# Side-chain swaps in a minibinder against a bacterial association-domain protein

The target is a bacterial calcium/calmodulin-dependent protein kinase II association-domain-containing protein.

Target sequence: MNDPEIMEFLHKHMQAIRENDLEAYCSTVSEDLSLYEWWITPHRLDGVPFHEFMMSANARRGVVFGEPEGSEGKPATETRFDYANLHIQRYGDTAIASYTLLISSASPQGVSVSSHNESRVMVKLDSAWKVVHVHKSPAWNAPHMPPAGHEA

Starting binder sequence: MTIEELIDNTPYPYLRKMMQMILDRVRAQGGEVDEEDGRFIRFVYRQFVKPSGRVNLTEEEFVALFSQ

Modelled complex:
């Protein structure tokens, strides 16, 4: 937590996601954004349209941090996010934020928390910070087990 | 090939759901593909359909399948 500039930018970017604010989100990412989203596909996704679709779908359902229609999401008014174990590495006009994202949501049974690991690579382009790469992975399993029958 | 067959043959369950959600929306709108849906459909083509080599469609033909 030793870089206020990067912390401020990271929060702006993550708050846009929390609000399903696509215009604000798009202002914080590069056009050539690349992603690993482990729960959607094993392959790299290239470009903004995946997050654009997800944020639009979630907004229509009144949830945040959700999957497509018919999947669970968290009620927008009852959910917050936090960083655990946040580490920022800055190299001039490039920075890497690595953390476990905690998503807390209220329900009749109390507060539930879900989590996964994220890293975001940020680059200052034309005097503005942009996220250029996102990698997400599970936080609870090690080693990660291959499916049955998947062996070299 | 119908768009339904194409969706059914698409790997990864969430990708199929996203394609189906767009198809349902386009049909509810009388065949209109709004700009946001068009961007996602083209993303799917470029990321998954064209590289697979299994579908002999242009990008525009692929988008057009959703409007049928």
């Amino acid at each position: 937590m030793n870089d206020p500039e990067i912390m401020e930018f990271l929060h702006k970017h993550m708050q846009a996601i929390r609000e399903n604010d696509l215009e604000a989100y798009c202002s914080t990412v590069s056009e050539d954004l690349s992603l690993y989203e482990w729960w959607i596909t094993p392959h790299r996704l290239d470009g903004v349209p995946f997050h654009e679709f997800m944020m639009s779908a979630n907004a229509r359902r009144g949830v945040v941090f959700g999957e497509p229609e018919g999947s669970e999401g968290k009620p927008a008014t009852e959910t917050r996010f936090d960083y655990a174990n946040l580490h920022i590495q800055r190299y001039g006009d490039t920075a890497i934020a690595s953390y476990t994202l905690l998503i807390s949501s209220a329900s009749p049974q109390g507060v539930s928390v879900s989590s996964h690991n994220e890293s975001r690579v940020m680059v200052k382009l034309d005097s503005a910070w942009k996220v250029v790469h996102v990698h997400k992975s599970p936080a609870w399993n090690a080693p990660h087990m291959p499916p049955a029958g998947h062996e070299a | 090939m119908t768009i339904e067959e194409l969706i059914d043959n698409t790997p990864y369950p969430y990708l199929r759901k996203m394609m189906q959600m767009i198809l349902d929306r386009v049909r509810a709108q009388g065949g209109e593909v709004d700009e946001e849906d068009g961007r996602f459909i083209r993303f799917v083509y470029r990321q998954f359909v064209k590289p697979s080599g299994r579908v002999n469609l242009t990008e525009e033909e692929f988008v057009a399948l959703f409007s049928q």

Every structure and binding outcome described here is computed rather than measured.

## Round 1

Q: The binder's M18, in helix 2, rests against the target's F50, F53, M54 and P68. Is the M18→F variant predicted to be the better binder?

A: No, predicted worse, with no reliable placement on the target. A rigid ring may fit this hydrophobic patch less well than flexible methionine. The starting design remains the template, meaning the best so far, on which each new variant is built.

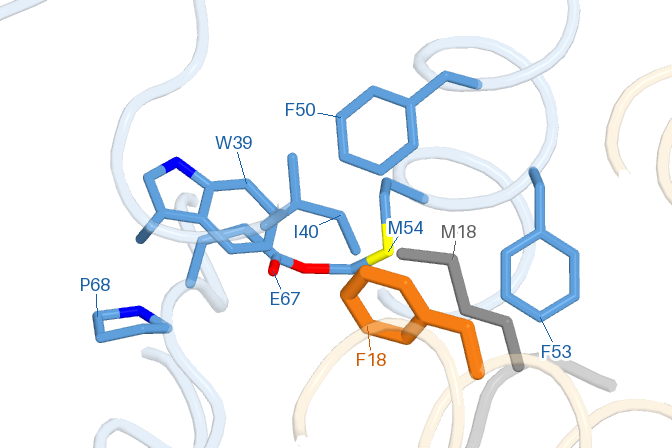
M18→F, with the old side chain gray, the new one orange, and target residues including F50, F53, M54 and P68 blue. Only one of the repeated predictions is pictured each time, with dashes for its possible hydrogen bonds; a bond that most other predictions lack is treated as absent in the text.

## Round 2

Q: The binder's loop residue Y12 lies against target T41, P42 and H43, hydrogen bonding to H43. Its F40, in helix 3, meets target P49 and F53. Do Y12→I and F40→I together weaken or strengthen the predicted grip?

A: They weaken it greatly in the prediction, and no dependable bound arrangement emerges. Losing both aromatic rings probably costs packing surface, though neither swap can be blamed alone.

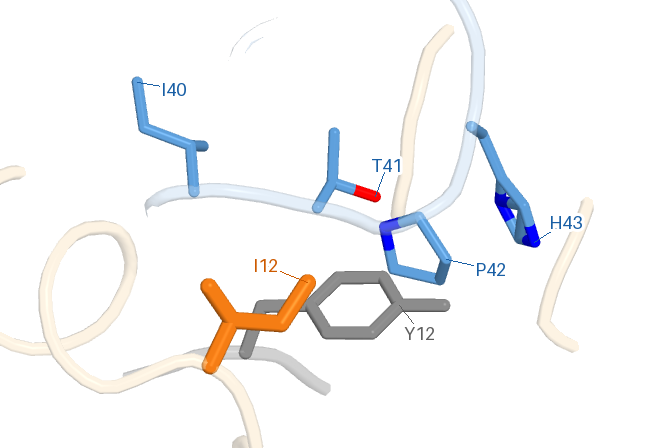
Y12→I beside target I40, T41, P42 and H43.

## Round 3

Q: The binder's M18 and F40 both touch the hydrophobic patch around target F53. Where does M18→H with F40→M belong: predicted stronger, weaker or unchanged?

A: Predicted far weaker, with its position on the target uncertain. Polar histidine may suit the patch poorly, and methionine may be a poor substitute for a flat ring.

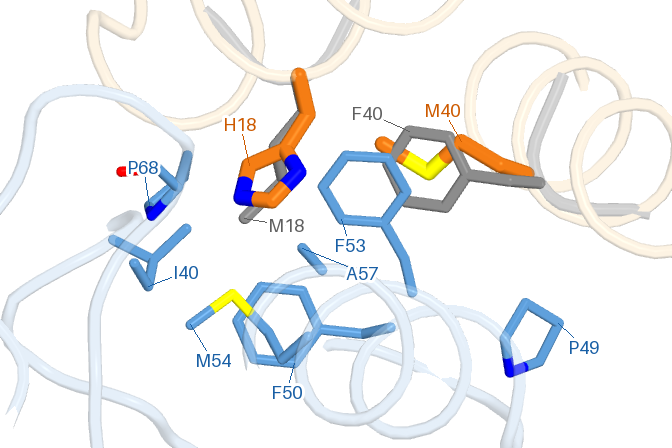
M18→H and F40→M, laid onto the earlier design's pose, near target P49, F50, F53 and M54.

## Round 4

Q: The binder's R25, in helix 2, presses against the like-charged target R60. Its Q47, in helix 3, hydrogen bonds to the side chain and backbone of target D46. Is R25→Q with Q47→K predicted to bind better?

A: No, predicted far worse, and the complex cannot be modelled with confidence. Losing the glutamine's hydrogen bonds could outweigh any relief of repulsion, but the two effects are not separated.

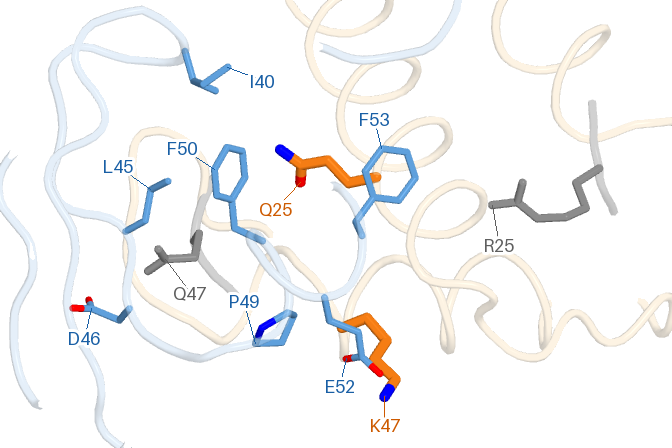
R25→Q and Q47→K, laid onto the earlier design's pose, with target L45, D46, E52 and F53.

## Round 5

Q: The binder's E36, in helix 3, hydrogen bonds to target S56 and lies against target E52, another negative charge. Does E36→I weaken or strengthen the modelled grip?

A: It strengthens the modelled grip. Isoleucine packs against target E52 and S56, and the binder's D34 gains a salt bridge to target R60. Removing repulsion while keeping the packing seems worth more than the lost hydrogen bond. This variant becomes the template.

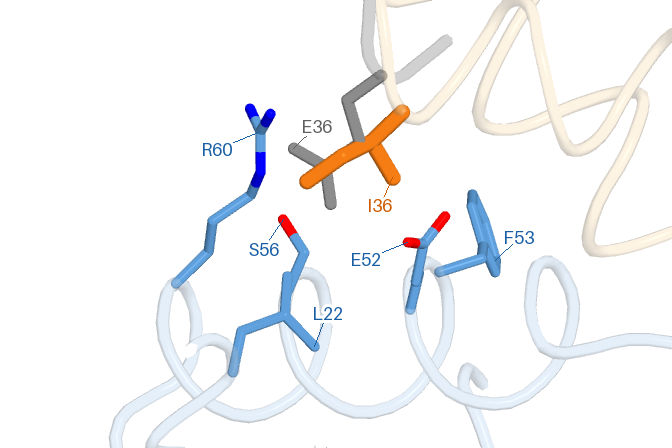
E36→I among target L22, E52, F53, S56 and R60.

## Round 6

Q: The binder's R25 still sits against target R60, positive beside positive. Into which bin does R25→E go: predicted stronger, weaker or unchanged?

A: Predicted far stronger. E25 forms salt bridges with target R60 and R61 and rests on F53 and A57. The binder also shifts, its Y14 taking over from Y12 against target T41, P42 and H43. Turning repulsion into attraction is the likely reason for the gain, and the swap joins the template.

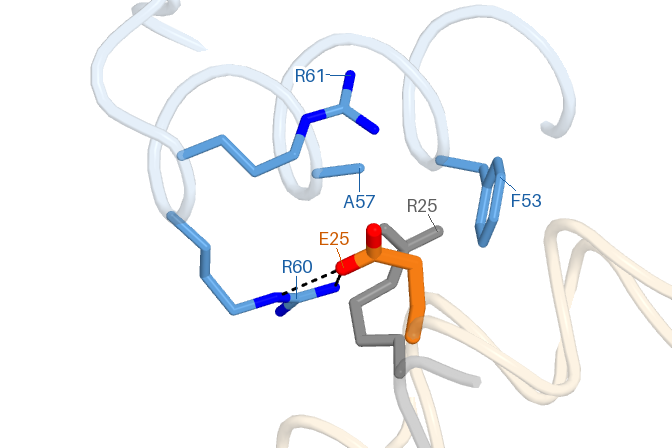
R25→E, with the old binder laid onto the new pose, near target F53, A57, R60 and R61.

## Round 7

Q: The binder's I22, in helix 2, contacts target F53, while its I36 contacts target E52 and S56. Are I22→T and I36→V predicted to make a better binder?

A: No, predicted far worse. T22 only grazes target F53, and V36 scarcely reaches target E52, F53 and S56. The binder shifts, with Y12 displacing Y14 on the target's loop. The smaller side chains probably leave the interface underfilled.

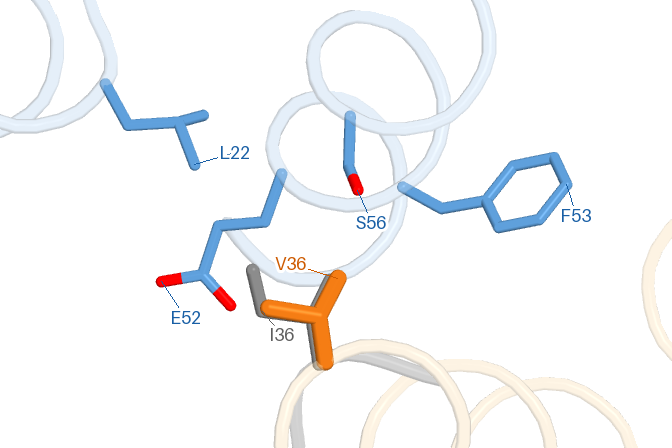
I36→V beside target L22, E52, F53 and S56.

## Round 8

Q: The binder's D37, in helix 3, touches target F53 and forms a salt bridge with target R60. Would D37→Q loosen or tighten the predicted grip?

A: It loosens the predicted grip. Q37 merely brushes target F53, and the binder again moves so that Y12 replaces Y14 on the target's loop. The lost salt bridge is a plausible cost in this template.

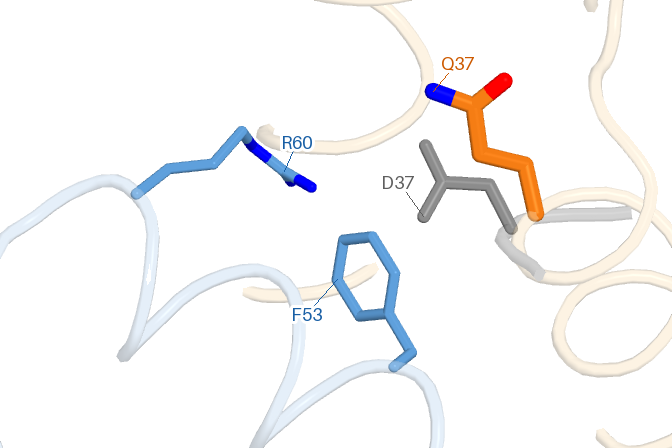
D37→Q beside target F53 and R60.

## Round 9

Q: In the template, the binder's Y12 has no lasting target contact, and its D37 meets target F53 and R60. Is Y12→D combined with D37→Q predicted to bind better?

A: Yes, predicted better. D12 makes no lasting contact either, while Q37 rests on target F53. The binder's E25 gains packing against target R60 but loses its bridge to R61, and binder Y14 leaves target H43.

Since D37→Q alone fares worse, Y12→D makes the difference in this pairing, although its contacts do not explain how. Perhaps removing the tyrosine discourages the alternative pose. Both swaps enter the template.

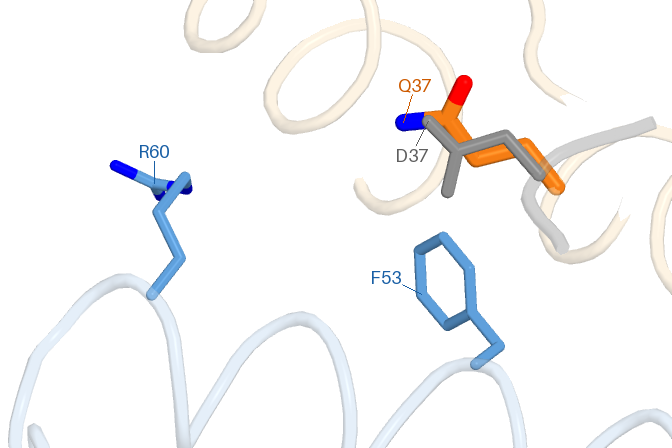
D37→Q, one of the paired swaps, with target F53 and R60.

## Round 10

Q: The binder's A28, in helix 2, only just reaches target R60. Is A28→S expected to give a better binder?

A: No, predicted comparable. Serine holds no consistent contact, suggesting that either small residue is acceptable at this edge of the interface. The template keeps alanine.

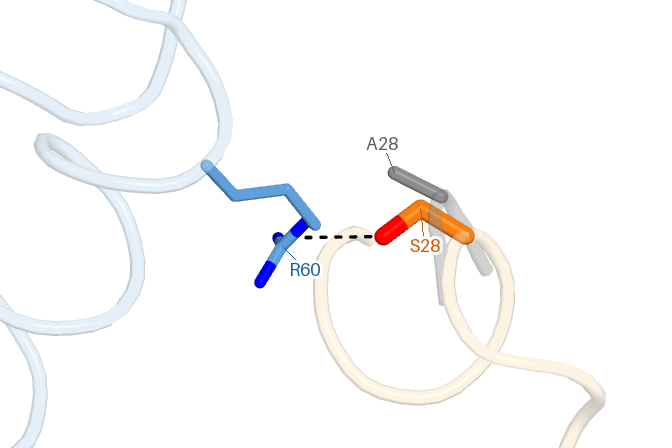
A28→S near target R60.

## Round 11

Q: The binder's E25 lies on target F53, A57 and R60, pairing with the arginine's charge. Its F48, in helix 3, meets target H43 and L45. Do E25→Q and F48→Y weaken or strengthen the computed grip?

A: They sharply weaken the computed grip. Q25 retains target F53 and A57 but loses R60, and Y48 only skims target R44 and L45. Binder D24 also approaches the like-charged target E69, while binder I36 gains contact with target L22. The missing salt bridge and the looser aromatic packing could both contribute.

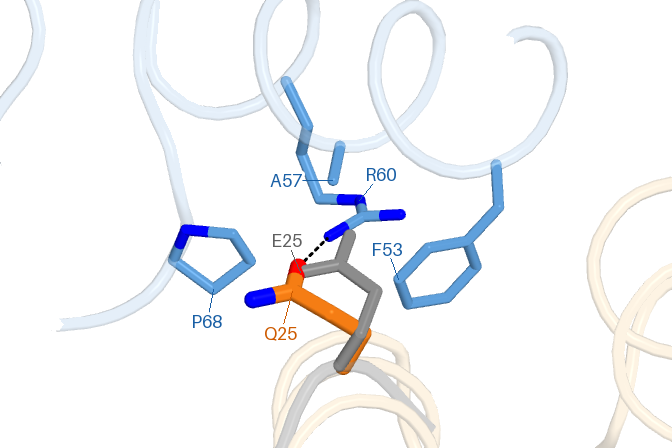
E25→Q with target F53, A57, R60 and P68.

## Round 12

Q: In helix 3, the binder's R39 forms a salt bridge with target E52, and its F40 sits against target P49, F50 and F53. How would you sort R39→I with F40→H: predicted stronger, weaker or unchanged?

A: Predicted far weaker, without a trustworthy bound pose. The pair removes a complementary charge and offers a polar ring to a hydrophobic patch, and either change might matter.

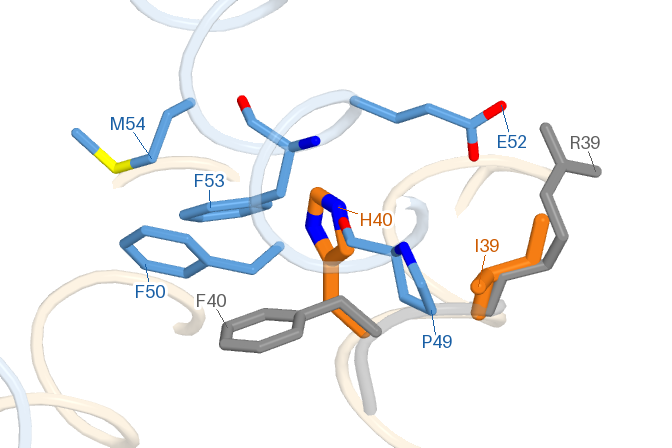
R39→I and F40→H, laid onto the earlier design's pose, near target P49, F50, E52 and F53.

## Round 13

Q: The binder's I36 fits against target E52 and S56. Is the I36→W variant predicted to be the better binder?

A: No, predicted far worse. Tryptophan keeps those neighbours and also reaches target L22, so the contacts alone do not explain the decline. Its bulky ring may be awkward to accommodate where isoleucine fits comfortably.

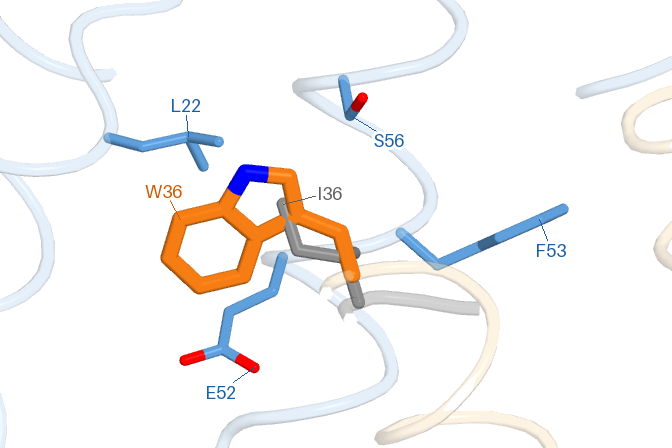
I36→W among target L22, E52, F53 and S56.

## Round 14

Q: The binder's M21, in helix 2, nestles against target W39, I40 and M54. Does M21→I weaken or strengthen the modelled grip?

A: Neither, the modelled grip is essentially unchanged. Isoleucine meets target F53 and P68 instead, apparently trading one hydrophobic surface for another of similar value. Methionine stays in the template.

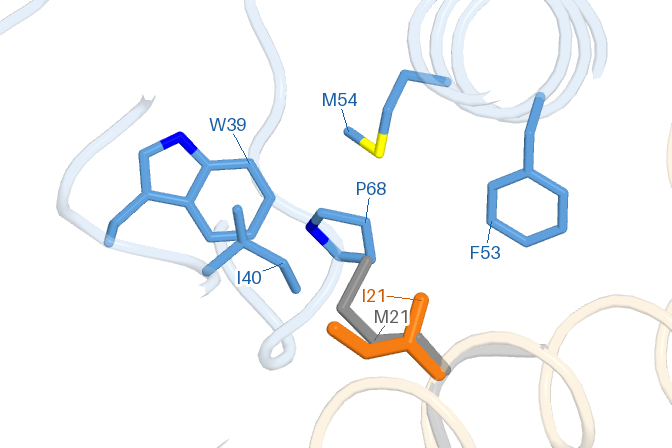
M21→I with target W39, I40, F53, M54 and P68.

## Round 15

Q: The binder's E25 pairs with target R60, and its F40 covers target P49, F50 and F53. Which bin takes E25→W with F40→I: predicted stronger, weaker or unchanged?

A: Predicted far weaker, and no convincing placement is found. Giving up both a charge pair and phenylalanine's broad face probably costs too much, though the share of each is unknown.

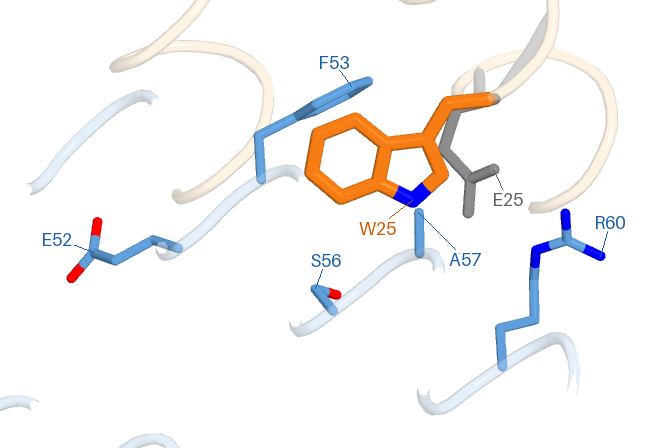
E25→W, laid onto the earlier design's pose, near target F53, S56, A57 and R60.

## Round 16

Q: The binder's P13, at the start of helix 2, has no persistent contact with the target. Is P13→N predicted to improve binding?

A: No, predicted comparable. Asparagine finds no regular partner either, which probably explains the indifference. The template retains proline.

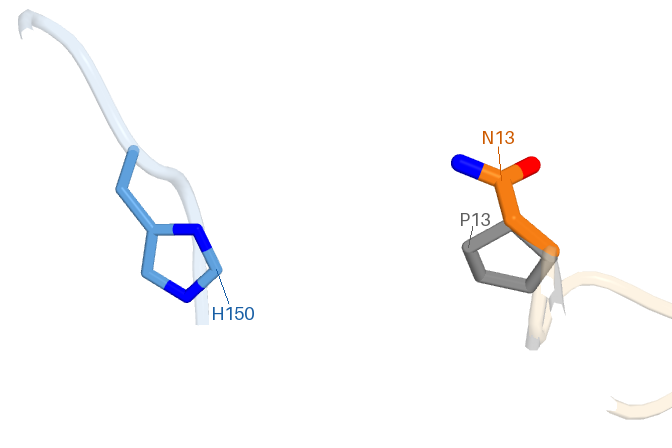
P13→N with target H150.

## Round 17

Q: The binder's I22 leans on target F53, and its E25 meets target F53, A57 and R60. Do I22→Y and E25→F loosen or tighten the predicted grip?

A: They loosen the predicted grip considerably. Both rings touch target F53, and F25 also meets target S56 and A57, but the salt bridge disappears. Binder A28 gains packing and a backbone hydrogen bond with target R60, while binder K17, I36 and Q37 lose packing against target I40, S56 and F53, respectively. Extra aromatic surface seems unable to repay the lost charge and disturbed fit.

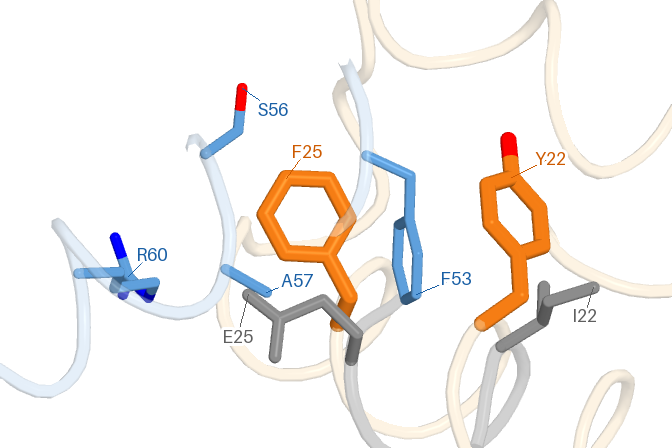
I22→Y and E25→F beside target F53, S56, A57 and R60.

## Round 18

Q: The binder's R39 forms a salt bridge with target E52. Where does R39→N alone fall: predicted stronger, weaker or unchanged?

A: Essentially no predicted change. Asparagine makes only glancing contact with target P49 and E52, so this salt bridge appears dispensable, perhaps because water competes for the charges. The template keeps arginine.

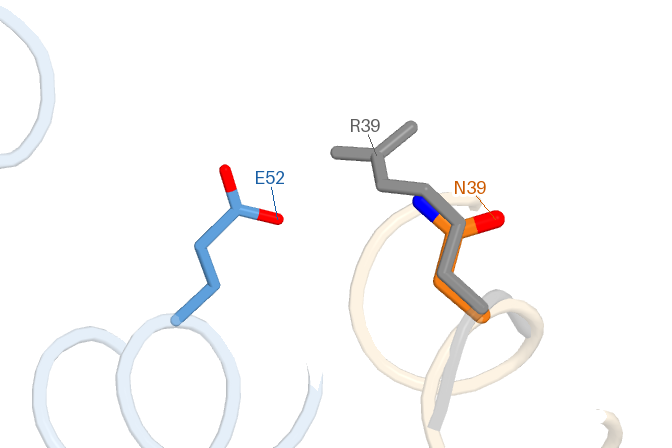
R39→N beside target E52.

## Round 19

Q: The binder's K17, in helix 2, hydrogen bonds to the backbone of target W39 and lies along target I40. Its R39 pairs with target E52. Is K17→E with R39→V predicted to bind better?

A: No, predicted far worse. E17 hardly reaches target I40 and lacks the hydrogen bond. V39 settles against target P49, and binder Q47 gains a hydrogen bond to the backbone of target D46. Since asparagine is tolerated at binder position 39, suspicion falls on K17→E, but valine, a poor helix former, could also be responsible.

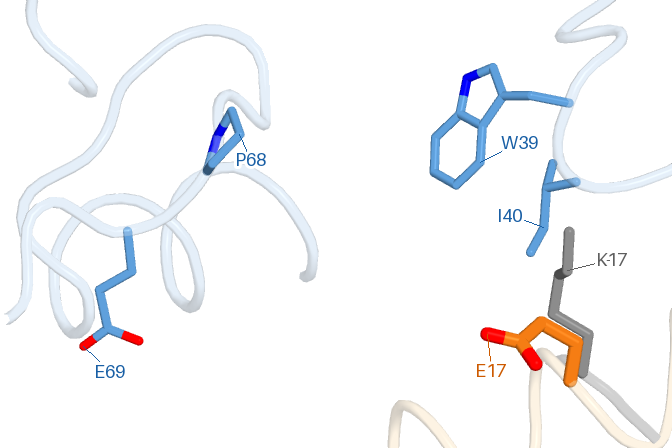
K17→E near target W39, I40, P68 and E69.

## The best design

The template from round 9 is the best overall. It carries Y12→D, R25→E, E36→I and D37→Q, and is predicted to bind far better than the start, with a confidently modelled interface.

Final binder sequence: MTIEELIDNTPDPYLRKMMQMILDEVRAQGGEVDEIQGRFIRFVYRQFVKPSGRVNLTEEEFVALFSQ

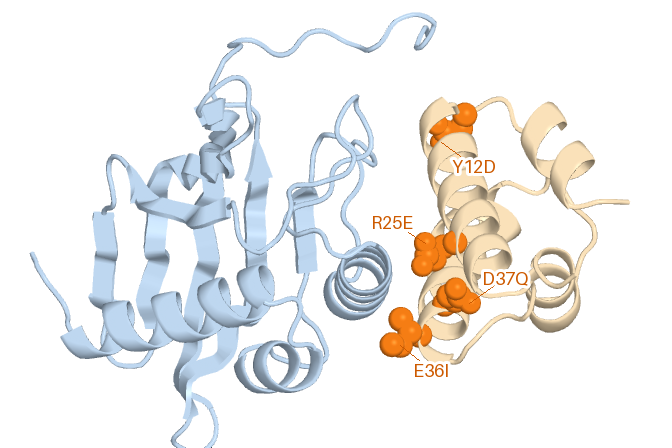
The whole final complex, with the target pale blue, the binder pale orange, and side chains that differ from the start as orange spheres.

## What this target wants from a binder

The predictions favor a hydrophobic face on binder helices 2 and 3. The binder's I22 and F40 meet target F53, its Y14, M18 and M21 gather around target I40, and its F43 and F48 cover target L45. Methionine is preferred to phenylalanine at binder position 18, while position 21 also accepts isoleucine. Every variant replacing binder K17, I22, F40, Q47 or F48 fares far worse, so keeping them is prudent, although each is changed only alongside another residue.

Around that face, the predictions favor glutamate at binder position 25, opposite target R60, and medium-sized, nonpolar isoleucine at 36, beside target E52. Glutamine at binder position 37 is favored together with aspartate at 12, but not alone. Binder positions 13, 28 and 39 each tolerate a small polar replacement.

The predictions argue against like charges facing target R60 or E52, tryptophan at binder position 36, and combinations that shrink the central hydrophobic side chains or make them polar.